Researcher: The target is a bacterial toxin 34 domain-containing protein from Oscillatoriales: MPSPGNQADTEIVAQAHALIQAGQAPTMRDALKILMQEAKRNRDMERQQRIKATQKAKDCRRSRQSHDKK

The starting binder is an antibody Fv, numbered sequentially along each chain: VH: EVQLVESGPALVKPTQTLTLTCSFSGFSASDPRVRLSWIRQPPGKALEWLALINLGTSPNYITYSSSLKTRLTISKDTSKSQVVLTMTNMDPVDTATYYCARMLDIEDLDILIVDLWGRGTLVTVSS VL: QPVLTQPPSASGTPGQRVTISCSGSSSNIGDYGVSWYQQVPGTAPKLLIYGNSNRPSGVPDRFSGSKSATSASLAISGLQSEDEADYYCAAEDDDTFLYQVFGGGTKLTVL

Predicted structure:
């Protein structure tokens, strides 16, 4: 049974944050798109679905954008 | 006022490299949700997105159209408020109006939009 | 194959309603919001609709947008002669890794 509470994948989120910290993406949205491009290039369908679910989990994207504003 | 102004040659010969400059003003370049893009339109034909770059002093985030990426280079000069596009090996099929465009990340809707377009500059590729 | 497909032309008479379709796939319209751009001949495009159905400030409420599954529609009610223009749908696409893919455009004629 899938968990009803959290749809963002913690491994995917951590990898996206690493891209941001390395200066390879300016936002979570861009970082997730880079990860999706890589997953499609590798034909990794499970990872694509995990990234897509993380993209749809709005709190991981909004936390960086909204909390960085004054 | 918010402005995007394209400049570059009106005529380029086949095989030459095109260099276009977009001068921008009137908005904050430090917001990571703001990007500049180049979009082209051949006469009487559809719009085609070419490339995008973030503004400001953060490290470059650059994306190219997959079909054209081997021919495109985009860069920024933050001291001049300019973004430059180069496109190598020009061919008559590359004749188009080239637009500088501002893209915004609309965080509530998880989309990128083009909310401001320059006037465009026509580049003709002919011998 | 075009990523986003629009009819090449559409027409209507003043006062009527016209719709313009945009057909895509799960990698673009299915997962991403759709924008529409109006381009009057000889001018740069302008944003008309974003996020499927939102109007920017200054766009009349007779312009509306909708999305269903992998297709989108722009509707123009109360058609006016000034609405004669080219209309482009746009979305992000995962399969081509484009931050913006445009439809082929629809030339709207007001009869």
């Amino acid at each position: 049974m899938p968990s009803p509470g959290n749809q963002a994948d913690t491994e995917i989120v951590a990898q996206a944050h690493a891209l941001i910290q390395a200066g390879q993406a300016p936002t979570m949205r861009d970082a997730l798109k880079i990860l999706m491009q890589e997953a499609k290039r590798n034909r990794d369908m499970e990872r694509q679905q995990r990234i897509k679910a993380t993209q749809k989990a709005k709190d991981c994207r909004r936390s960086r954008q909204s909390h960085d504003k004054k | 006022e918010v402005q995007l102004v394209e400049s570059g040659p009106a005529l380029v010969k086949p095989t030459q490299t095109l260099t276009l400059t977009c001068s921008f003003s009137g908005f904050s370049a430090s917001d990571p949700r703001v990007r500049l893009s180049w979009i082209r339109q051949p006469p009487g034909k559809a719009l085609e997105w070419l490339a995008l770059i973030n503004l400001g002093t953060s490290p470059n985030y650059i994306t190219y159209s997959s079909s054209l990426k081997t021919r495109l280079t985009i860069s920024k000069d933050t001291s001049k408020s300019q973004v430059v596009l180069t496109m190598t090996n020009m061919d008559p099929v590359d004749t188009a109006t080239y637009y500088c465009a501002r893209m915004l990340d609309i965080e509530d809707l998880d989309i990128l939009i083009v909310d401001l377009w320059g006037r465009g500059t026509l580049v003709t590729v002919s011998s | 194959q075009p990523v986003l497909t629009q009819p090449p032309s559409a027409s209507g008479t003043p006062g009527q309603r016209v719709t313009i379709s945009c057909s895509g796939s799960s990698s673009n319209i299915g997962d991403y919001g759709v924008s529409w751009y109006q381009q009057v001949p000889g001018t740069a495009p302008k944003l008309l609709i974003y996020g499927n159905s939102n109007r920017p400030s200054g766009v009349p409420d007779r312009f509306s947008g909708s999305k269903s599954a992998t297709s989108a529609s722009l509707a123009i009610s109360g058609l006016q002669s000034e609405d004669e223009a080219d209309y482009y749908c746009a979305a992000e696409d995962d399969d081509t890794f484009l931050y913006q893919v445009f439809g082929g455009g629809t030339k709207l004629t007001v009869l």

How does it sit?

Modeller: Every structure here is computed, and every verdict on binding is a prediction drawn from it, not a measurement. Acidic loops face a basic, largely helical surface. Heavy-chain D105 and D110 and light-chain E92 form salt bridges with target R29, while light-chain D94, D95 and D31 pair with target K33, K40 and K52. Heavy-chain Y61 rests against target A25, P26, D30 and I34.

Researcher: Heavy-chain I111, in CDR-H3, grazes target R29. What does I111V do?

Modeller: Predicted affinity rises, and this becomes the parent, the design that further swaps build on. Valine also only grazes R29, but heavy-chain E107 now leans on that arginine and light-chain Y32 hydrogen-bonds to target K33, while heavy-chain D108 loses its bridge to target R62. The smaller side chain may let the loop resettle.

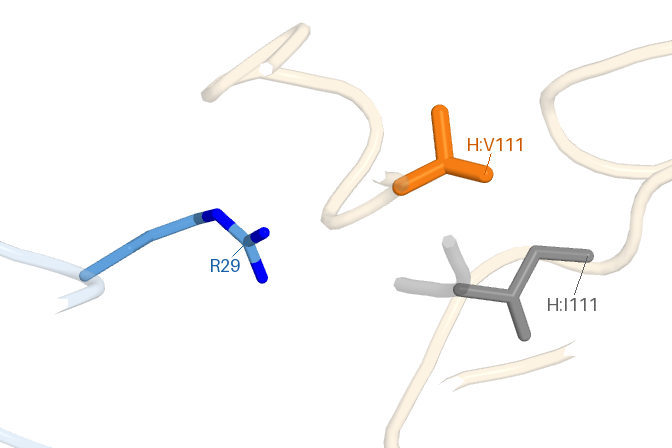
Heavy-chain I111V beside target R29, with the old side chain gray, the new one orange and target residues blue. In every panel, a dashed line is a polar contact in that particular model; the description keeps to bonds found in a majority of the models.

Researcher: Heavy-chain D105, in the same loop, bridges to target R29 but lies near the like-charged target D30. What about D105S?

Modeller: Predicted affinity falls. Serine hardly reaches R29, and is probably too short to hold it in place.

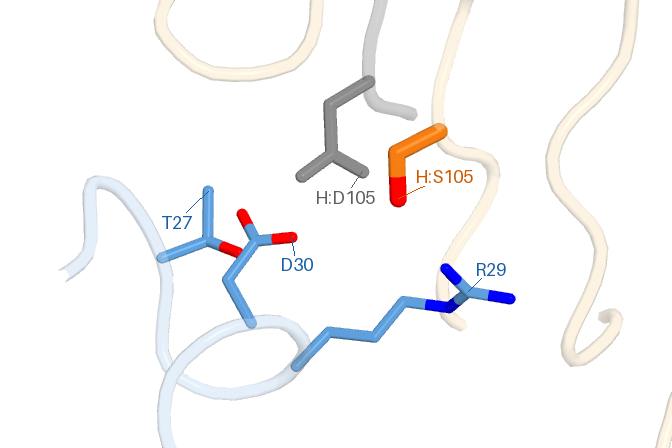
Heavy-chain D105S with target T27, R29 and D30.

Researcher: And heavy-chain Y61M, in CDR-H2, where the ring lies against target P26 and D30?

Modeller: Predicted affinity holds level, so the parent stays. Methionine covers the same residues, suggesting that this patch does not require an aromatic ring.

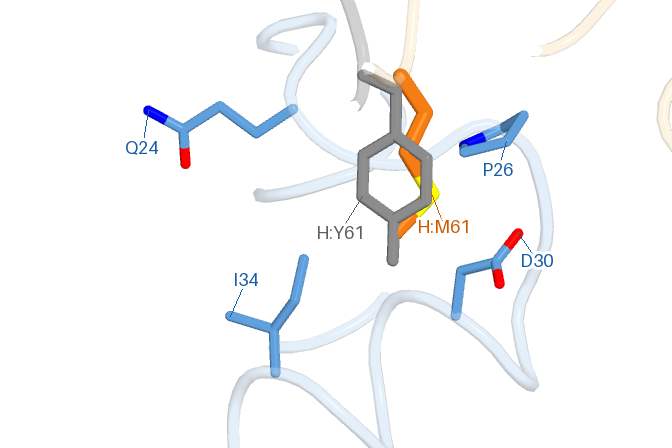
Heavy-chain Y61M with target Q24, P26, D30 and I34.

Researcher: Light-chain Y32, in CDR-L1, hydrogen-bonds to target K33. How does Y32W fare?

Modeller: It lowers predicted affinity. Tryptophan lies against target R29 instead, heavy-chain E107 loses its contact there, and light-chain D94 loses its bridge to K33. Despite new contacts elsewhere, the larger ring may fit less well among its neighbours.

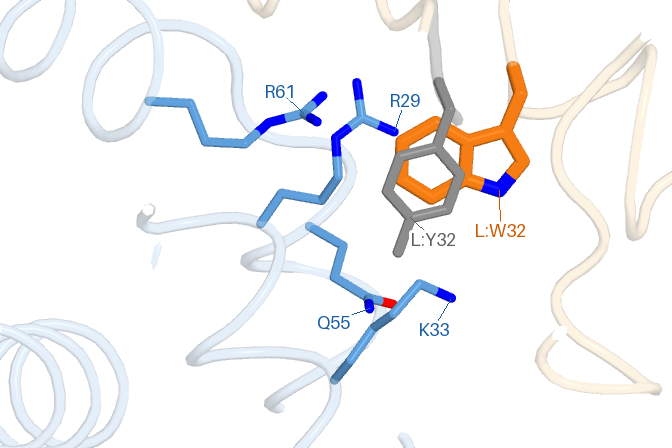
Light-chain Y32W with target R29, K33, Q55 and R61.

Researcher: What about heavy-chain D108P, in CDR-H3? The aspartate now just brushes target R62.

Modeller: Predicted affinity drops. Proline makes no lasting target contact. With so little contact to lose, the cost may come from constraining the loop's backbone.

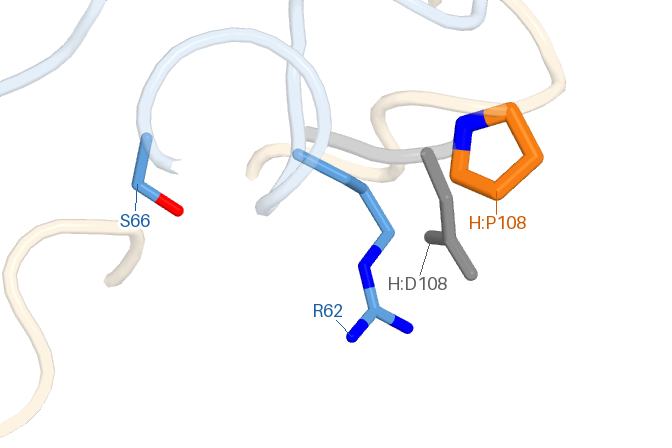
Heavy-chain D108P with target R62 and S66.

Researcher: Further along that loop, heavy-chain L112 skims target R29. What happens with L112E?

Modeller: Predicted affinity rises, and the swap joins heavy-chain I111V in the parent. Glutamate forms a salt bridge with R29, and heavy-chain E107 gains contact with target R61. Turning a marginal hydrophobic contact into a charge pair is the likely benefit.

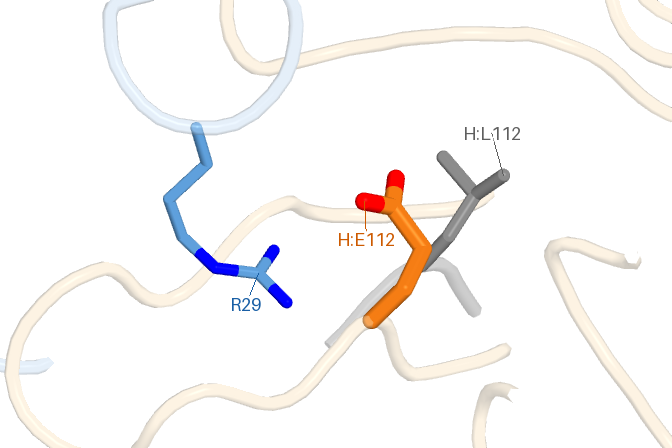
Heavy-chain L112E with target R29.

Researcher: In this parent, heavy-chain D105 hydrogen-bonds to target T27 as well as lying against and bridging to target R29. What does D105N do?

Modeller: Predicted affinity is about unchanged, and aspartate stays. Asparagine still lies against R29 and hydrogen-bonds to both residues. A polar group of similar shape apparently substitutes for the charge, perhaps helped by removing repulsion from target D30.

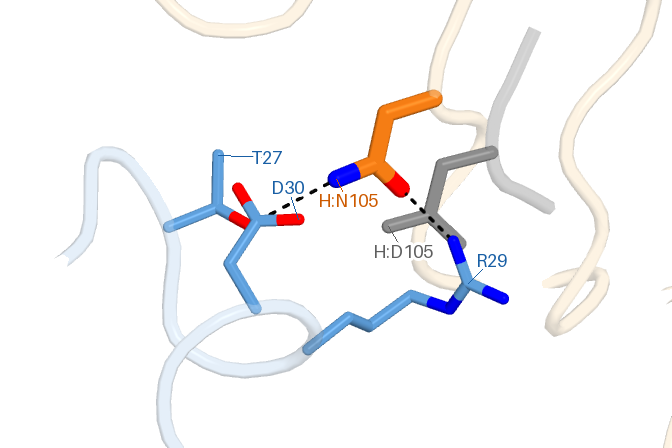
Heavy-chain D105N with target T27, R29 and D30.

Researcher: Heavy-chain D115, in CDR-H3, has no stable contact with the target. And D115L?

Modeller: There is no real shift in predicted affinity, so it is not kept. Leucine makes no stable contact either. Heavy-chain D105 loses its hydrogen bond to target T27 and its close fit against R29, but also its repulsion from target D30, and these may offset one another.

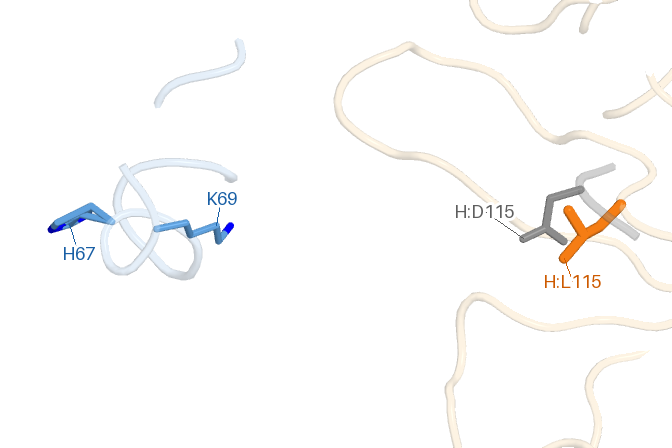
Heavy-chain D115L with target H67 and K69.

Researcher: What about heavy-chain L109I, another CDR-H3 position without a regular target partner?

Modeller: Predicted affinity stays put, as does the parent. Isoleucine finds no partner either, so the different branching probably matters little.

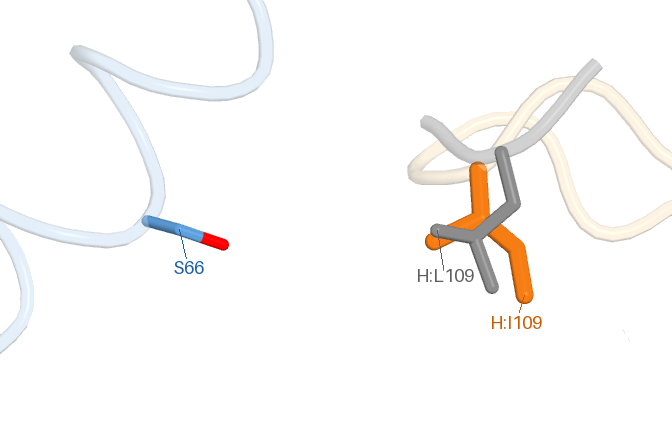
Heavy-chain L109I with target S66.

Researcher: Light-chain E92, in CDR-L3, bridges to target R29 and K33. How does E92L come out?

Modeller: About even in predicted affinity, and glutamate stays. Both bridges go, but leucine and heavy-chain E112 press against R29, and light-chain F97 against K33. The added packing may compensate.

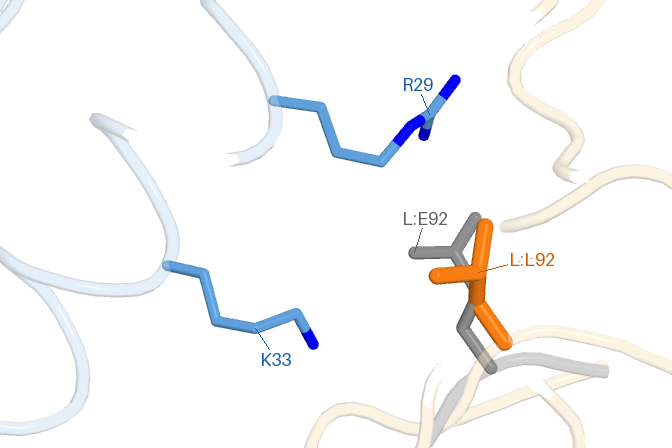
Light-chain E92L with target R29 and K33.

Researcher: And heavy-chain D105L, replacing the aspartate that bonds to target T27 and R29?

Modeller: Predicted affinity falls. Leucine touches both residues but cannot hydrogen-bond through its side chain, which suggests that packing alone is insufficient here.

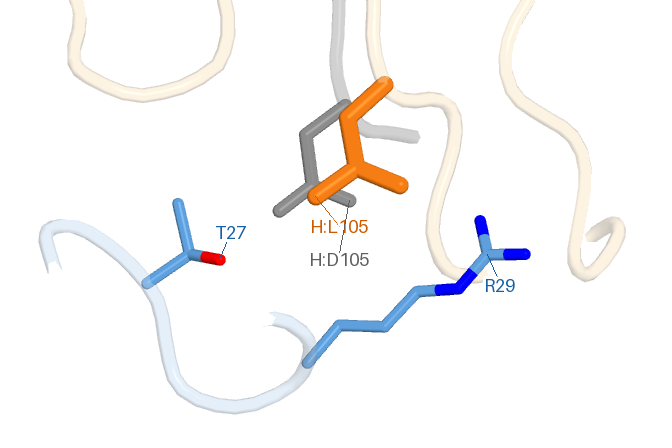
Heavy-chain D105L with target T27 and R29.

Researcher: Heavy-chain R33, in CDR-H1, has only a glancing contact with target T27. What does R33E do?

Modeller: The charge reversal reduces predicted affinity. Glutamate sits against target S63, and heavy-chain D110 loses its bridge to target R29. An extra acid without a basic partner may disturb the already acidic CDR-H3.

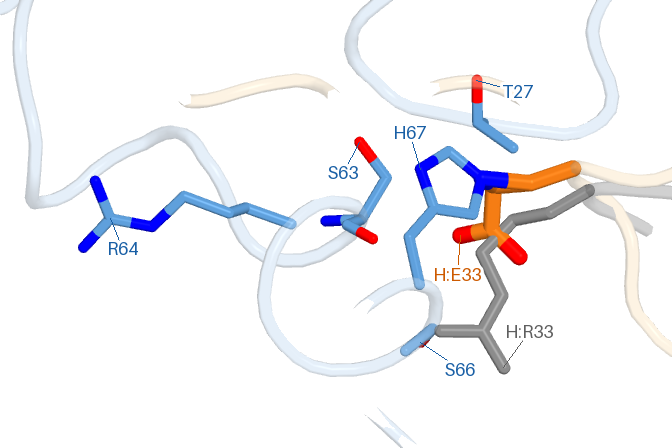
Heavy-chain R33E with target T27, S63, R64, S66 and H67.

Researcher: How about heavy-chain D115Q, where the aspartate has no settled target contact?

Modeller: Predicted affinity is much the same, and the parent stands. Glutamine also stays unengaged. Heavy-chain D110 loses its bridge to target R61, at no evident cost.

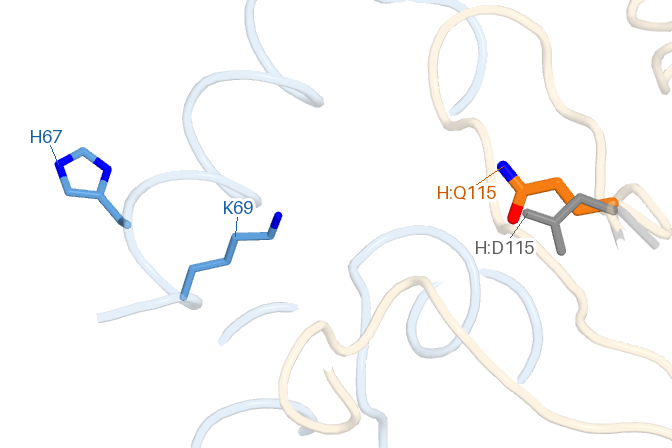
Heavy-chain D115Q with target H67 and K69.

Researcher: Light-chain F97, in CDR-L3, lies on target M36, Q37 and K40. What about F97W?

Modeller: This trial leaves predicted affinity level, so phenylalanine stays. Tryptophan covers target K33 and Q37, seemingly trading one patch of helix for a comparable one.

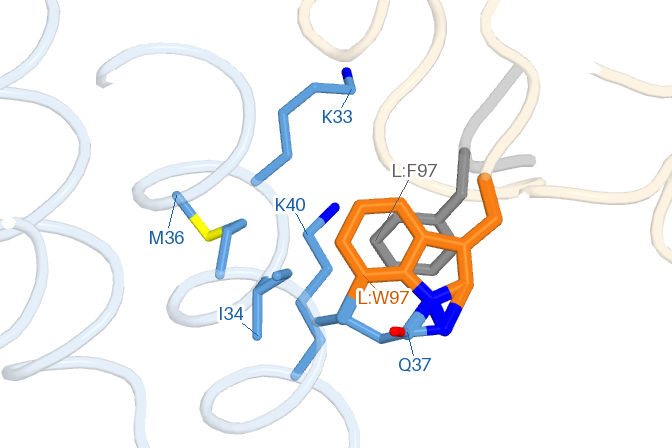
Light-chain F97W with target K33, I34, M36, Q37 and K40.

Researcher: Light-chain Y50 is a framework residue with no persistent target contact. And Y50F?

Modeller: Predicted affinity hardly moves, and the swap is not carried forward. Phenylalanine does not engage the target either, so the hydroxyl appears dispensable.

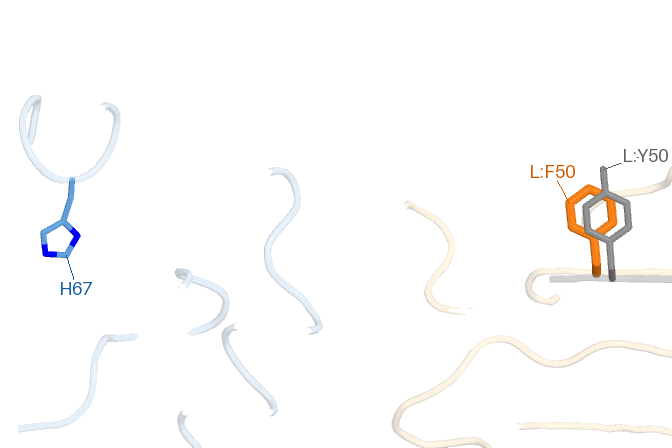
Light-chain Y50F with target H67.

Researcher: What does heavy-chain D105H do, given the aspartate's bonds to target T27 and R29?

Modeller: Predicted affinity goes down. Histidine touches and hydrogen-bonds to R29 but lacks the bond to T27. Since only asparagine matches aspartate, while serine, leucine and histidine fall short, the site seems to need both that size and that polarity.

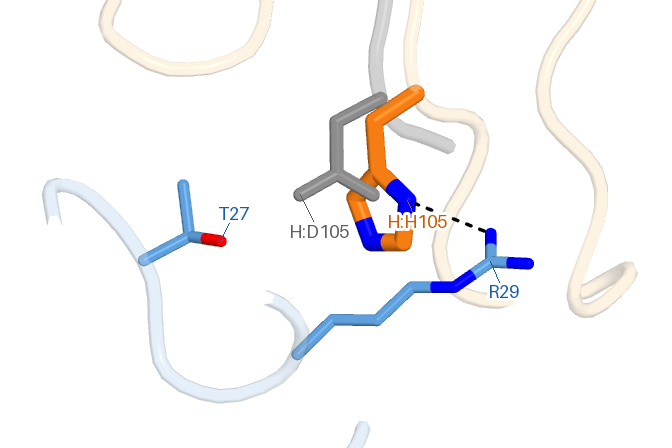
Heavy-chain D105H with target T27 and R29.

Researcher: Light-chain D94, in CDR-L3, bridges to target K33. What happens with D94E?

Modeller: Predicted affinity rises, making this the parent. Glutamate bridges to target K52 instead, lies along target M36 and K40, and makes a backbone hydrogen bond with target Q37. Light-chain F97 shifts from K40 to K33. The extra methylene probably supplies reach and packing while preserving the charge.

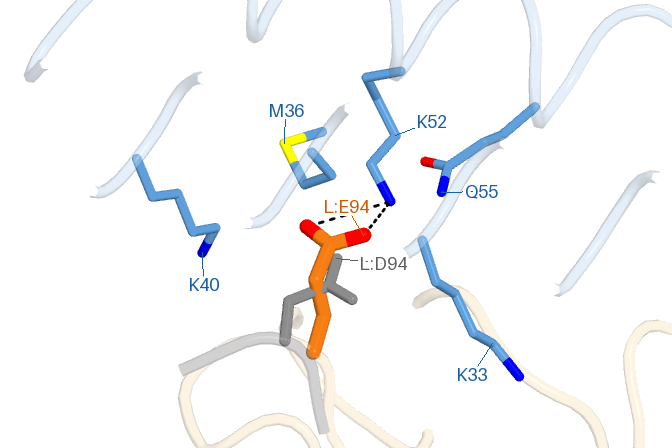
Light-chain D94E with target K33, M36, K40, K52 and Q55.

Researcher: Light-chain Y32 now only brushes target R29, K52 and Q55. How does Y32E fare?

Modeller: Predicted affinity falls, even though glutamate gains a salt bridge with R29. The contacts do not explain this. As tryptophan also loses ground, tyrosine's particular shape may support the surrounding loops.

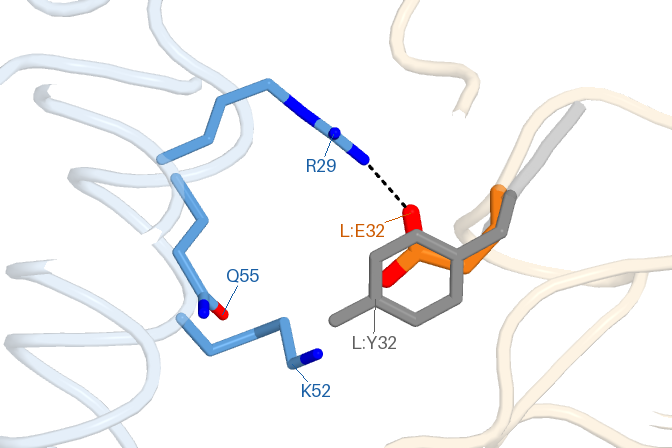
Light-chain Y32E with target R29, K52 and Q55.

Researcher: Which design comes out best overall?

Modeller: The one combining heavy-chain I111V/L112E with light-chain D94E. Its predicted affinity is far above the starting design's, though confidence in the modelled interface is moderate.

Its sequence is: VH: EVQLVESGPALVKPTQTLTLTCSFSGFSASDPRVRLSWIRQPPGKALEWLALINLGTSPNYITYSSSLKTRLTISKDTSKSQVVLTMTNMDPVDTATYYCARMLDIEDLDVEIVDLWGRGTLVTVSS VL: QPVLTQPPSASGTPGQRVTISCSGSSSNIGDYGVSWYQQVPGTAPKLLIYGNSNRPSGVPDRFSGSKSATSASLAISGLQSEDEADYYCAAEDEDTFLYQVFGGGTKLTVL

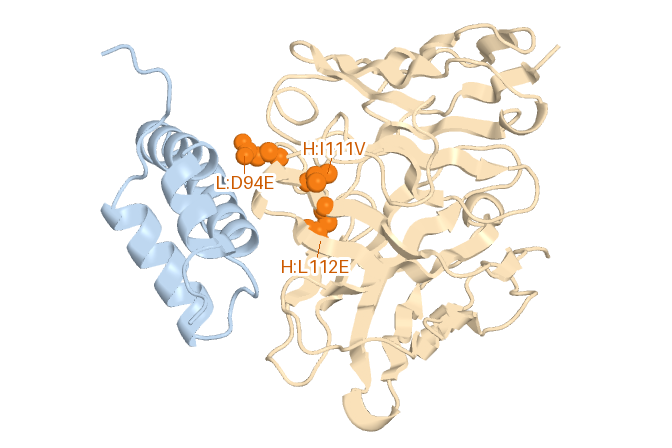
The final complex, with the target pale blue, the binder pale orange and the side chains that differ from the start as orange spheres.

Researcher: What does this target want from a binder?

Modeller: The predictions favor acids placed to reach its basic side chains. Heavy-chain D105, D110 and E112 surround target R29, with the smaller valine preferred to isoleucine at heavy-chain 111. Light-chain D31 and E94 pair with target K52, and light-chain D95 with target K40. Target D30 is held by heavy-chain R35 and light-chain Y99, though no swap tests these two.

Heavy-chain 105 does best with aspartate or asparagine. Other positions are more forgiving: tyrosine or methionine at heavy-chain 61, glutamate or leucine at light-chain 92, and phenylalanine or tryptophan at light-chain 97. Swaps at positions without target contact bring no predicted gain.

The predictions argue against serine, leucine or histidine at heavy-chain 105, proline at heavy-chain 108 and tryptophan at light-chain 32. They also discourage adding acid indiscriminately, since glutamate at heavy-chain 33 or light-chain 32 lowers predicted affinity even against this basic surface.